Engineer: The target is a HIT domain-containing protein from Vibrionaceae.

Target sequence: MNTTILETEYFTVSQCNDCDLPGYLIVMYKDHLRELSELPHEAKCQLGVLLSEVESSITKVLAPEKVYCCKFGEAASIIHFHLFPRTVLLSKSFLSIYPEQQGLIHGPLLFDWARDYYKVKVGCFSPNTIAAFNKIKAILSSVGITKASR

Starting minibinder sequence: GYSPEDQALIDKLLAAAQAFVDFFDPDMKVEIIELDLPNPTAEGIVVILEGEEDVYVFFVSGGEVMARIFKTKEEADAYVEQLKAELIAKQQ

A model of the two together, with the target as the first chain:
């Protein structure tokens, strides 16, 4: 199974492998470190550019209302960020179940709900998710940050 | 022959795989496999798409077209064998 979009010296960027949501990506450090302050200096510097470029690629492909960027680390001992596109379609699905939030969506609730509601067998995706994966991969392969990972 | 319902799903599967090839990489190797199931259904039709860096397996599950992504053809072939075994067990 291969959900990797991009690999640098320090990080991988992958499609979240158990959630069938187009453009839901994980930026993960390649070693077991728990805290951002423990990252090598160069990795710290690269991370900001990488998160920005990944968010930009998601926006270009999906035109989401928002891209959530979150780091929790409760279960995993590896530094990782969720880049999660809240599209109009996803908001509509959420509001069909939580209509009381029509005026103001509670982002953390939507994020937690979506990960459960769209949960799939690991690596098993709809064609729309596969199409977004390939479009984002093509965009990110053309950006300079991949040059360091040759 | 497949039932009209199964044929509609197979048509949907083949159309989705073809659309993917046409849009992303027209040079992909395409392999359509009919799994030898005791009861032939749409779930027994699998499409393997071999691209330059990735291999895709398109199939029918739960009345919908789904896909998996693999690094190598060998991994995709192993998954297809696993899928066949699961479908045979489901039909018993």
């Amino acid at each position: 199974m291969n959900t990797t979009i991009l690999e640098t010296e320090y990080f991988t960027v992958s499609q979240c492998n158990d959630c069938d949501l187009p453009g839901y990506l994980i930026v993960m450090y390649k070693d077991h470190l728990r805290e951002l302050s423990e990252l090598p200096h160069e990795a710290k510097c690269q991370l900001g550019v990488l998160l920005s470029e990944v968010e930009s690629s998601i926006t270009k492909v999906l035109a989401p209302e928002k891209v959530y960027c979150c780091k929790f680390g409760e279960a995993a001992s590896i530094i990782h960020f969720h880049l999660f596109p809240r599209t109009v379609l996803l908001s509509k699905s959420f509001l069909s179940i939580y209509p009381e939030q029509q005026g103001l969506i509670h982002g953390p609730l939507l994020f937690d709900w979506a990960r459960d509601y769209y949960k799939v067998k690991v690596g098993c995706f709809s064609p729309n998710t596969i199409a977004a994966f390939n479009k984002i991969k093509a965009i990110l392969s053309s950006v300079g940050i991949t040059k360091a990972s040759r | 022959g497949y039932s009209p319902e199964d044929q509609a799903l197979i048509d949907k599967l083949l159309a989705a795989a073809q659309a993917f090839v046409d849009f992303f990489d027209p040079d992909m190797k395409v392999e359509i496999i009919e799994l030898d199931l005791p009861n032939p259904t749409a779930e027994g039709i699998v499409v393997i798409l071999e691209g330059e860096e990735d291999v895709y397996v398109f199939f029918v599950s739960g009345g919908e077209v789904m896909a998996r992504i693999f690094k190598t053809k060998e991994e995709a072939d192993a998954y297809v064998e696993q899928l066949k075994a699961e479908l045979i067990a489901k039909q018993q």

All structures and outcomes here are predicted, with no binding measurements behind them.

The first design combines the binder swaps Y56V and M66W. How does it compare with the start, our reference?

Analyst: Predicted affinity is far lower. In the reference, binder Tyr56 rests on target Ile130 and hydrogen-bonds to Asn134, while binder Met66 lies along target Cys124, Phe125 and Ser126. The variant has no reliable binding position. Valine cannot make that hydrogen bond and tryptophan may be too bulky, but their effects cannot be separated.

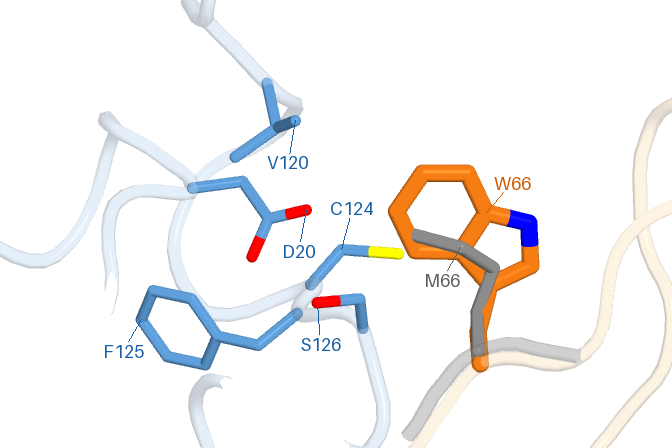
M66W is overlaid on the reference pose near target Cys124, Phe125 and Ser126, with the old side chain gray, the new one orange and target residues blue. The close-ups each come from a single predicted structure, whose polar contacts are dashed; only those that persist from model to model count as bonds in the text.

Engineer: What about I69Q, in the binder's fourth strand?

Analyst: It scores far below the reference. Ile69 shares a backbone hydrogen bond with target Asn2 and nestles against Asn2, Ile130 and Phe133. With glutamine, the complex becomes uncertain. A polar amide probably suits this largely hydrophobic patch poorly.

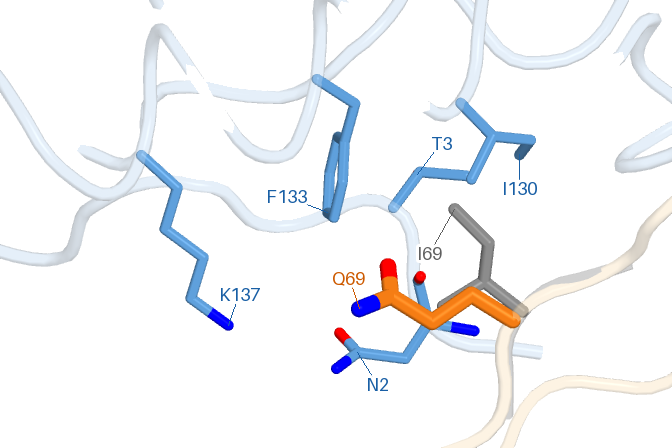
I69Q is overlaid on the reference pose beside target Asn2, Ile130 and Phe133.

Engineer: And I69L, which keeps that position hydrophobic?

Analyst: Predicted affinity decreases sharply, and no dependable pose emerges. Leucine is the same size as isoleucine but branches farther from the backbone. That suggests the fit against target Ile130 and Phe133 depends on shape, or that the strand benefits from isoleucine's beta branching.

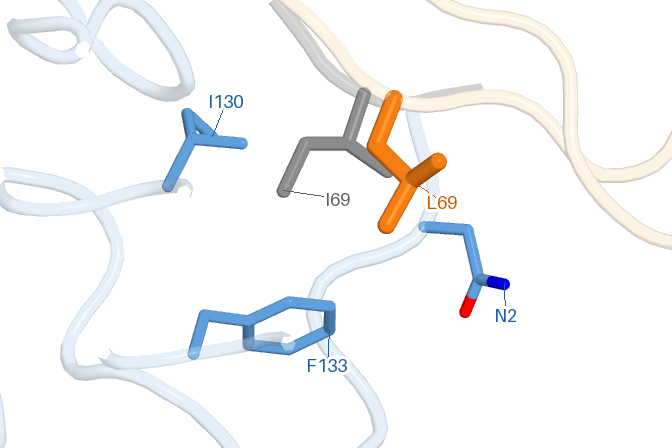
I69L is shown with target Asn2, Ile130 and Phe133.

Engineer: How do D54M and R68D fare together?

Analyst: The predicted effect is negative. Asp54, in a binder loop, hydrogen-bonds to target Asn2 and forms a salt bridge with Lys137. Binder Arg68, on the fourth strand, hydrogen-bonds to the backbone of target Val122 and touches Gly123 and Cys124. The new contacts cannot be assigned, and lost polar bonds at either position could be responsible.

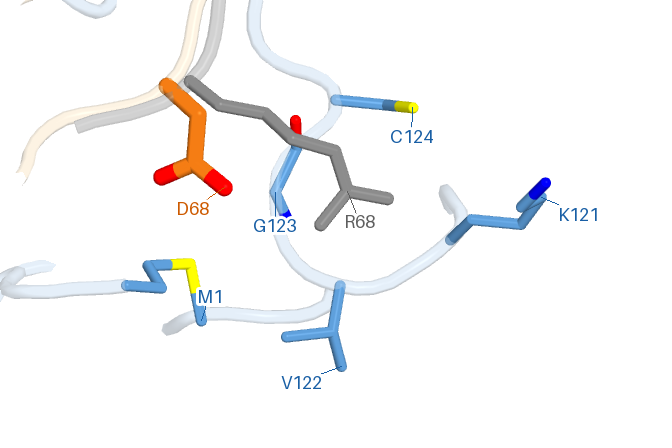
R68D appears beside target Val122, Gly123 and Cys124.

Engineer: What happens with V65W plus E75L?

Analyst: That design scores far below the reference. Binder Val65, on the fourth strand, meets target Pro127, whereas Glu75, in the binder's second helix, has no lasting contact. The variant cannot be placed with confidence. Crowding by tryptophan is plausible, though the helix swap may also contribute.

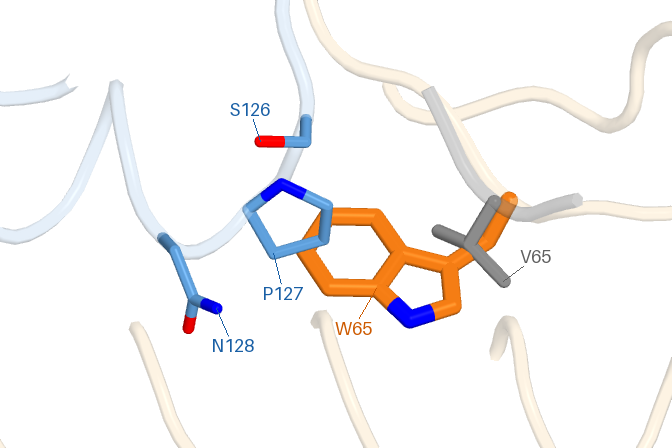
V65W is overlaid on the reference pose near target Ser126, Pro127 and Asn128.

Engineer: What does R68W do alone?

Analyst: Predicted affinity is lower, and the binding arrangement is unclear. Arginine's flexible side chain reaches the backbone of target Val122 while lying along Gly123 and Cys124. A rigid indole probably cannot follow that loop and offer the same hydrogen bond.

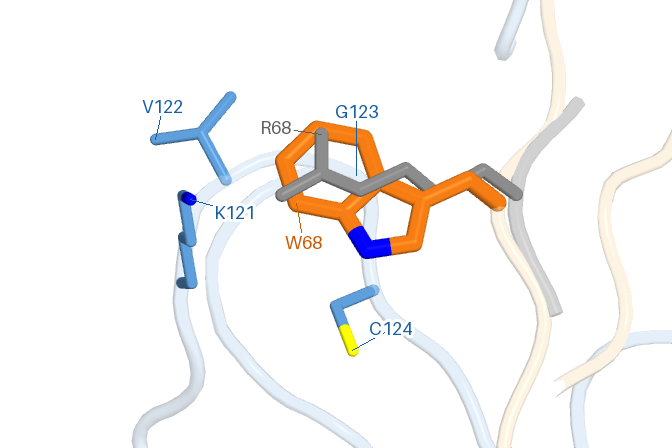
R68W is shown with target Lys121, Val122, Gly123 and Cys124.

Engineer: And F20Y together with F70I?

Analyst: The predicted effect is strongly negative. Phe20, in the binder's first helix, presses against target Ile130 and Asn134, and binder Phe70, on the fourth strand, touches target Met1. There is no trustworthy pose for the replacements. The added hydroxyl may be hard to bury, or isoleucine may fail to stand in for the ring.

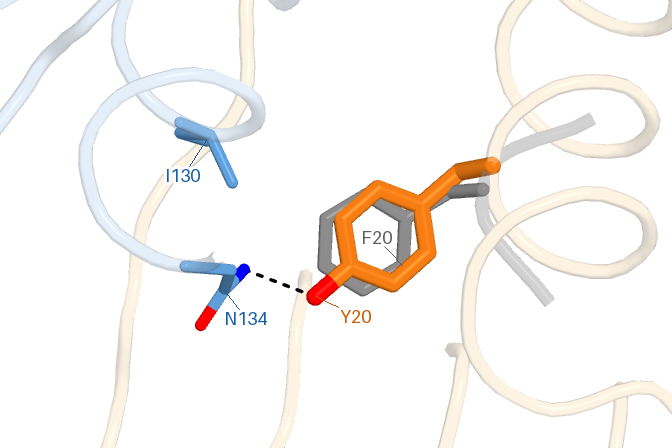
F20Y appears next to target Ile130 and Asn134.

Engineer: How does I69G compare?

Analyst: Predicted affinity is far lower, with no well-defined complex. Glycine can still make backbone hydrogen bonds, but it offers no side chain to target Ile130 and Phe133 and may loosen the strand. Taken with glutamine and leucine, it points to a need for isoleucine's particular hydrophobic shape.

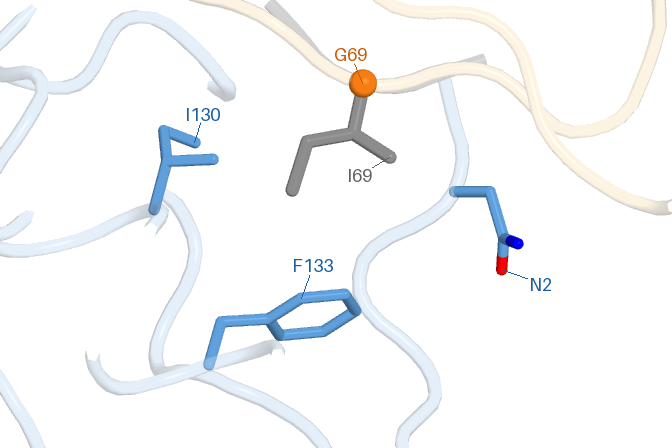
I69G is overlaid on the reference pose with target Asn2, Ile130 and Phe133.

Engineer: What about pairing M66L with R68Y?

Analyst: The pair scores far below the reference, which is still the starting design. Binder Met66 and Arg68 together cover the target loop from Val122 to Ser126. Where their replacements sit is uncertain. Long, flexible side chains may follow this loop better than branched or aromatic ones, although neither swap can be blamed individually.

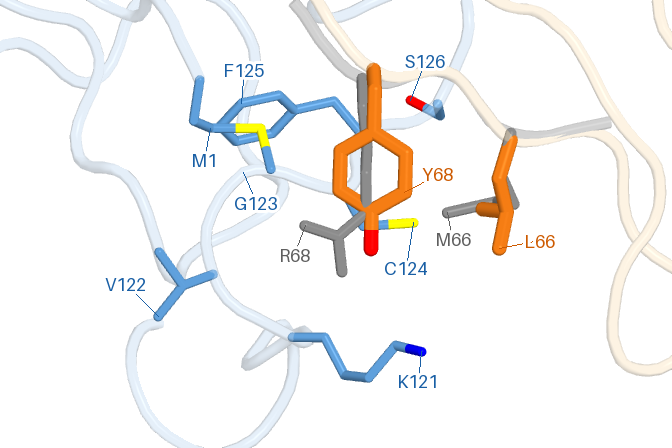
M66L and R68Y are shown along the target stretch from Lys121 to Ser126.

Engineer: What does D54N do?

Analyst: Predicted affinity increases greatly, and this design becomes the reference. Binder Asn54 keeps the hydrogen bond to target Asn2 but gives up the salt bridge with Lys137. Elsewhere, binder Phe58 gains a contact with target Pro127. Since binder Glu53 already pairs with target Lys137, a neighboring negative charge may cost more to strip of water than it returns. The contacts alone do not explain the size of the gain. The earlier D54M also removes the charge, but lacks an amide and comes with another swap.

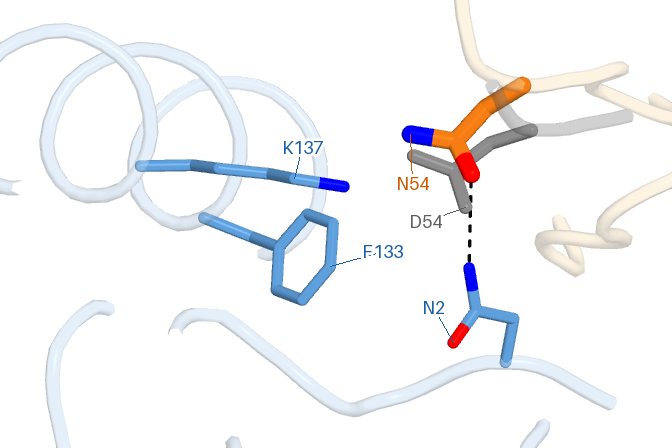
D54N appears with target Asn2, Phe133 and Lys137.

Engineer: With Asn54 carried forward, what is the effect of E86F?

Analyst: Predicted affinity decreases. This position is in the binder's second helix, and neither glutamate nor phenylalanine makes a persistent contact with the target, so the contacts offer no explanation.

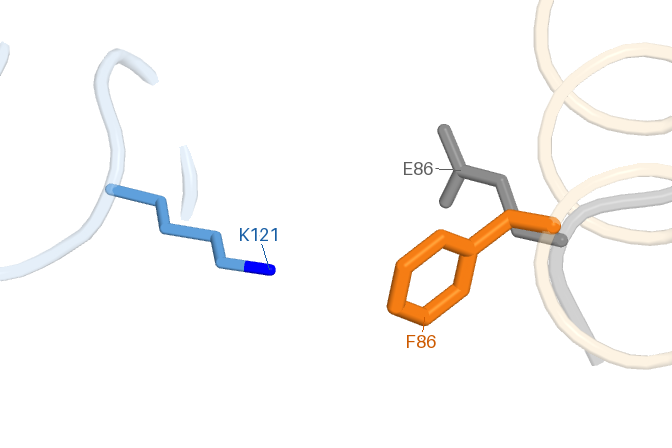
E86F is shown with target Lys121.

Engineer: And F23V, in the binder's first helix?

Analyst: Predicted affinity is essentially unchanged, so the reference keeps Phe23. Its ring leans on target Lys135, while valine makes no consistent contact. The ring's packing therefore seems to contribute little.

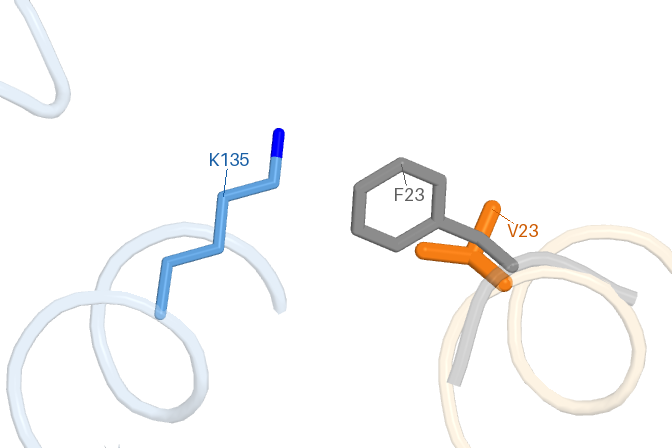
F23V appears beside target Lys135.

Engineer: How does M66F fare?

Analyst: It has a large negative predicted effect. Methionine's fit against target Cys124, Phe125 and Ser126 gives way to an unresolved binding mode. This swap isolates the position and suggests that a flexible, unbranched chain matters there, consistent with the paired designs containing tryptophan or leucine.

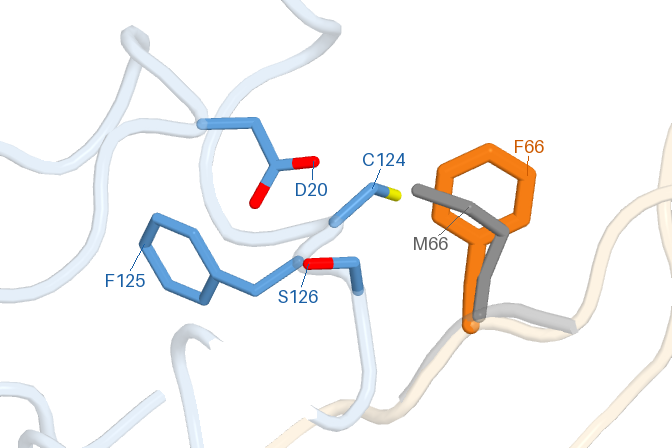
M66F is shown with target Asp20, Cys124, Phe125 and Ser126.

Engineer: What about F59Y, on the binder's third strand?

Analyst: Predicted affinity is much lower. Phe59 sits against target Cys124, and the tyrosine variant finds no convincing placement. The only addition is a hydroxyl, which may lack room or a hydrogen-bonding partner.

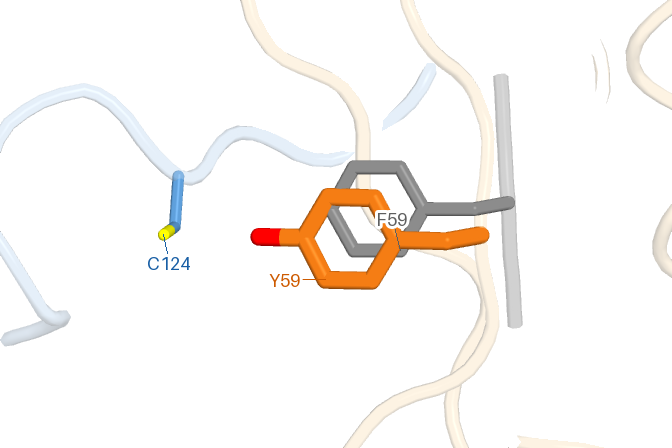
F59Y appears next to target Cys124.

Engineer: What happens with F23E?

Analyst: It scores above the reference and takes its place. Where phenylalanine simply rests against target Lys135, binder Glu23 forms a salt bridge with it. Given that valine makes little difference here, the gain probably comes from complementing the lysine's charge, more than from removing the ring.

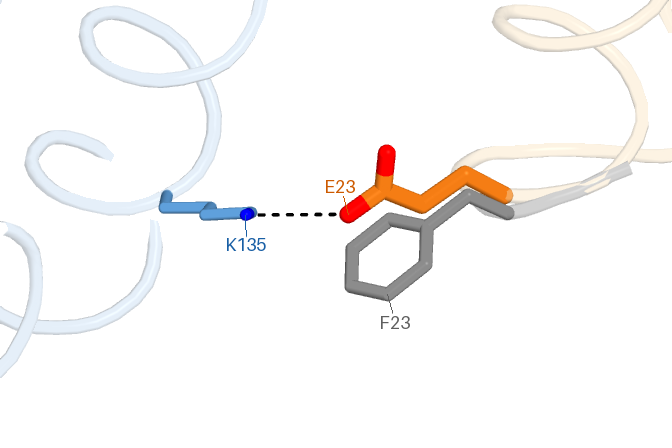
F23E is shown with target Lys135.

Engineer: On top of Asn54 and Glu23, what do the binder swaps F58Y and S61D do?

Analyst: Predicted affinity is higher, and both are carried forward. They lie on the third strand, where Tyr58 keeps phenylalanine's contact with target Pro127. Binder Ser61 has no stable target partner, but Asp61 forms a salt bridge with target Lys121. That charge pair is a plausible reason, though neither swap is assessed alone.

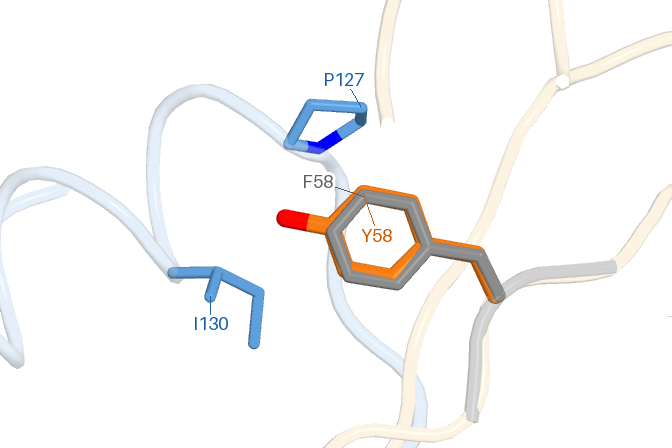
F58Y appears beside target Pro127 and Ile130.

Engineer: Which design ranks highest overall?

Analyst: The one carrying F23E, D54N, F58Y and S61D. Its predicted affinity is far higher than that of the start, and its interface is modelled with confidence.

Final sequence: GYSPEDQALIDKLLAAAQAFVDEFDPDMKVEIIELDLPNPTAEGIVVILEGEENVYVYFVDGGEVMARIFKTKEEADAYVEQLKAELIAKQQ

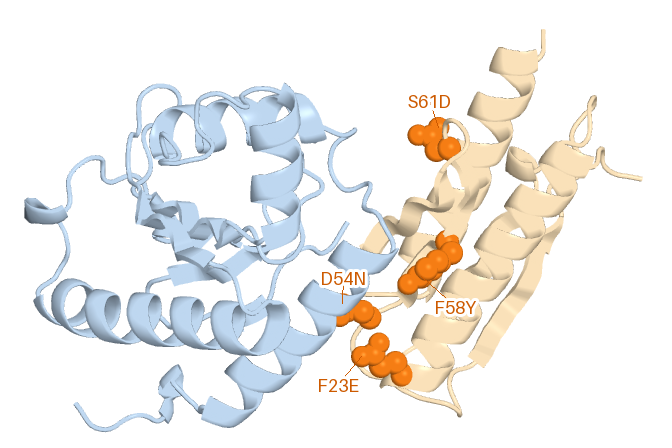
The whole final complex is shown with the target pale blue, the binder pale orange and side chains that differ from the start as orange spheres.

Engineer: What does this target want from a binder?

Analyst: The predictions favor a closely fitted fourth strand, with binder Ala67 and Ile69 making backbone hydrogen bonds to target Phe125 and Asn2, respectively. Single swaps support keeping the binder's beta-branched Ile69, flexible Met66 and hydrogen-bonding Arg68, along with the plain ring of Phe59 on the third strand. Binder Phe20, Tyr56, Val65 and Phe70 supply further hydrophobic packing and seem worth retaining, though that evidence comes only from paired swaps. Binder Phe24 and Glu53 also contact the target but are never varied.

Around that core, the predictions favor a neutral amide at binder position 54 facing target Asn2, and an acidic side chain at position 23 facing target Lys135. They also favor binder Asp61 facing target Lys121, in combination with binder Tyr58 on target Pro127. They argue against adding bulk or polarity to the hydrophobic contacts, where even a shifted branch or an extra hydroxyl can sharply lower predicted affinity.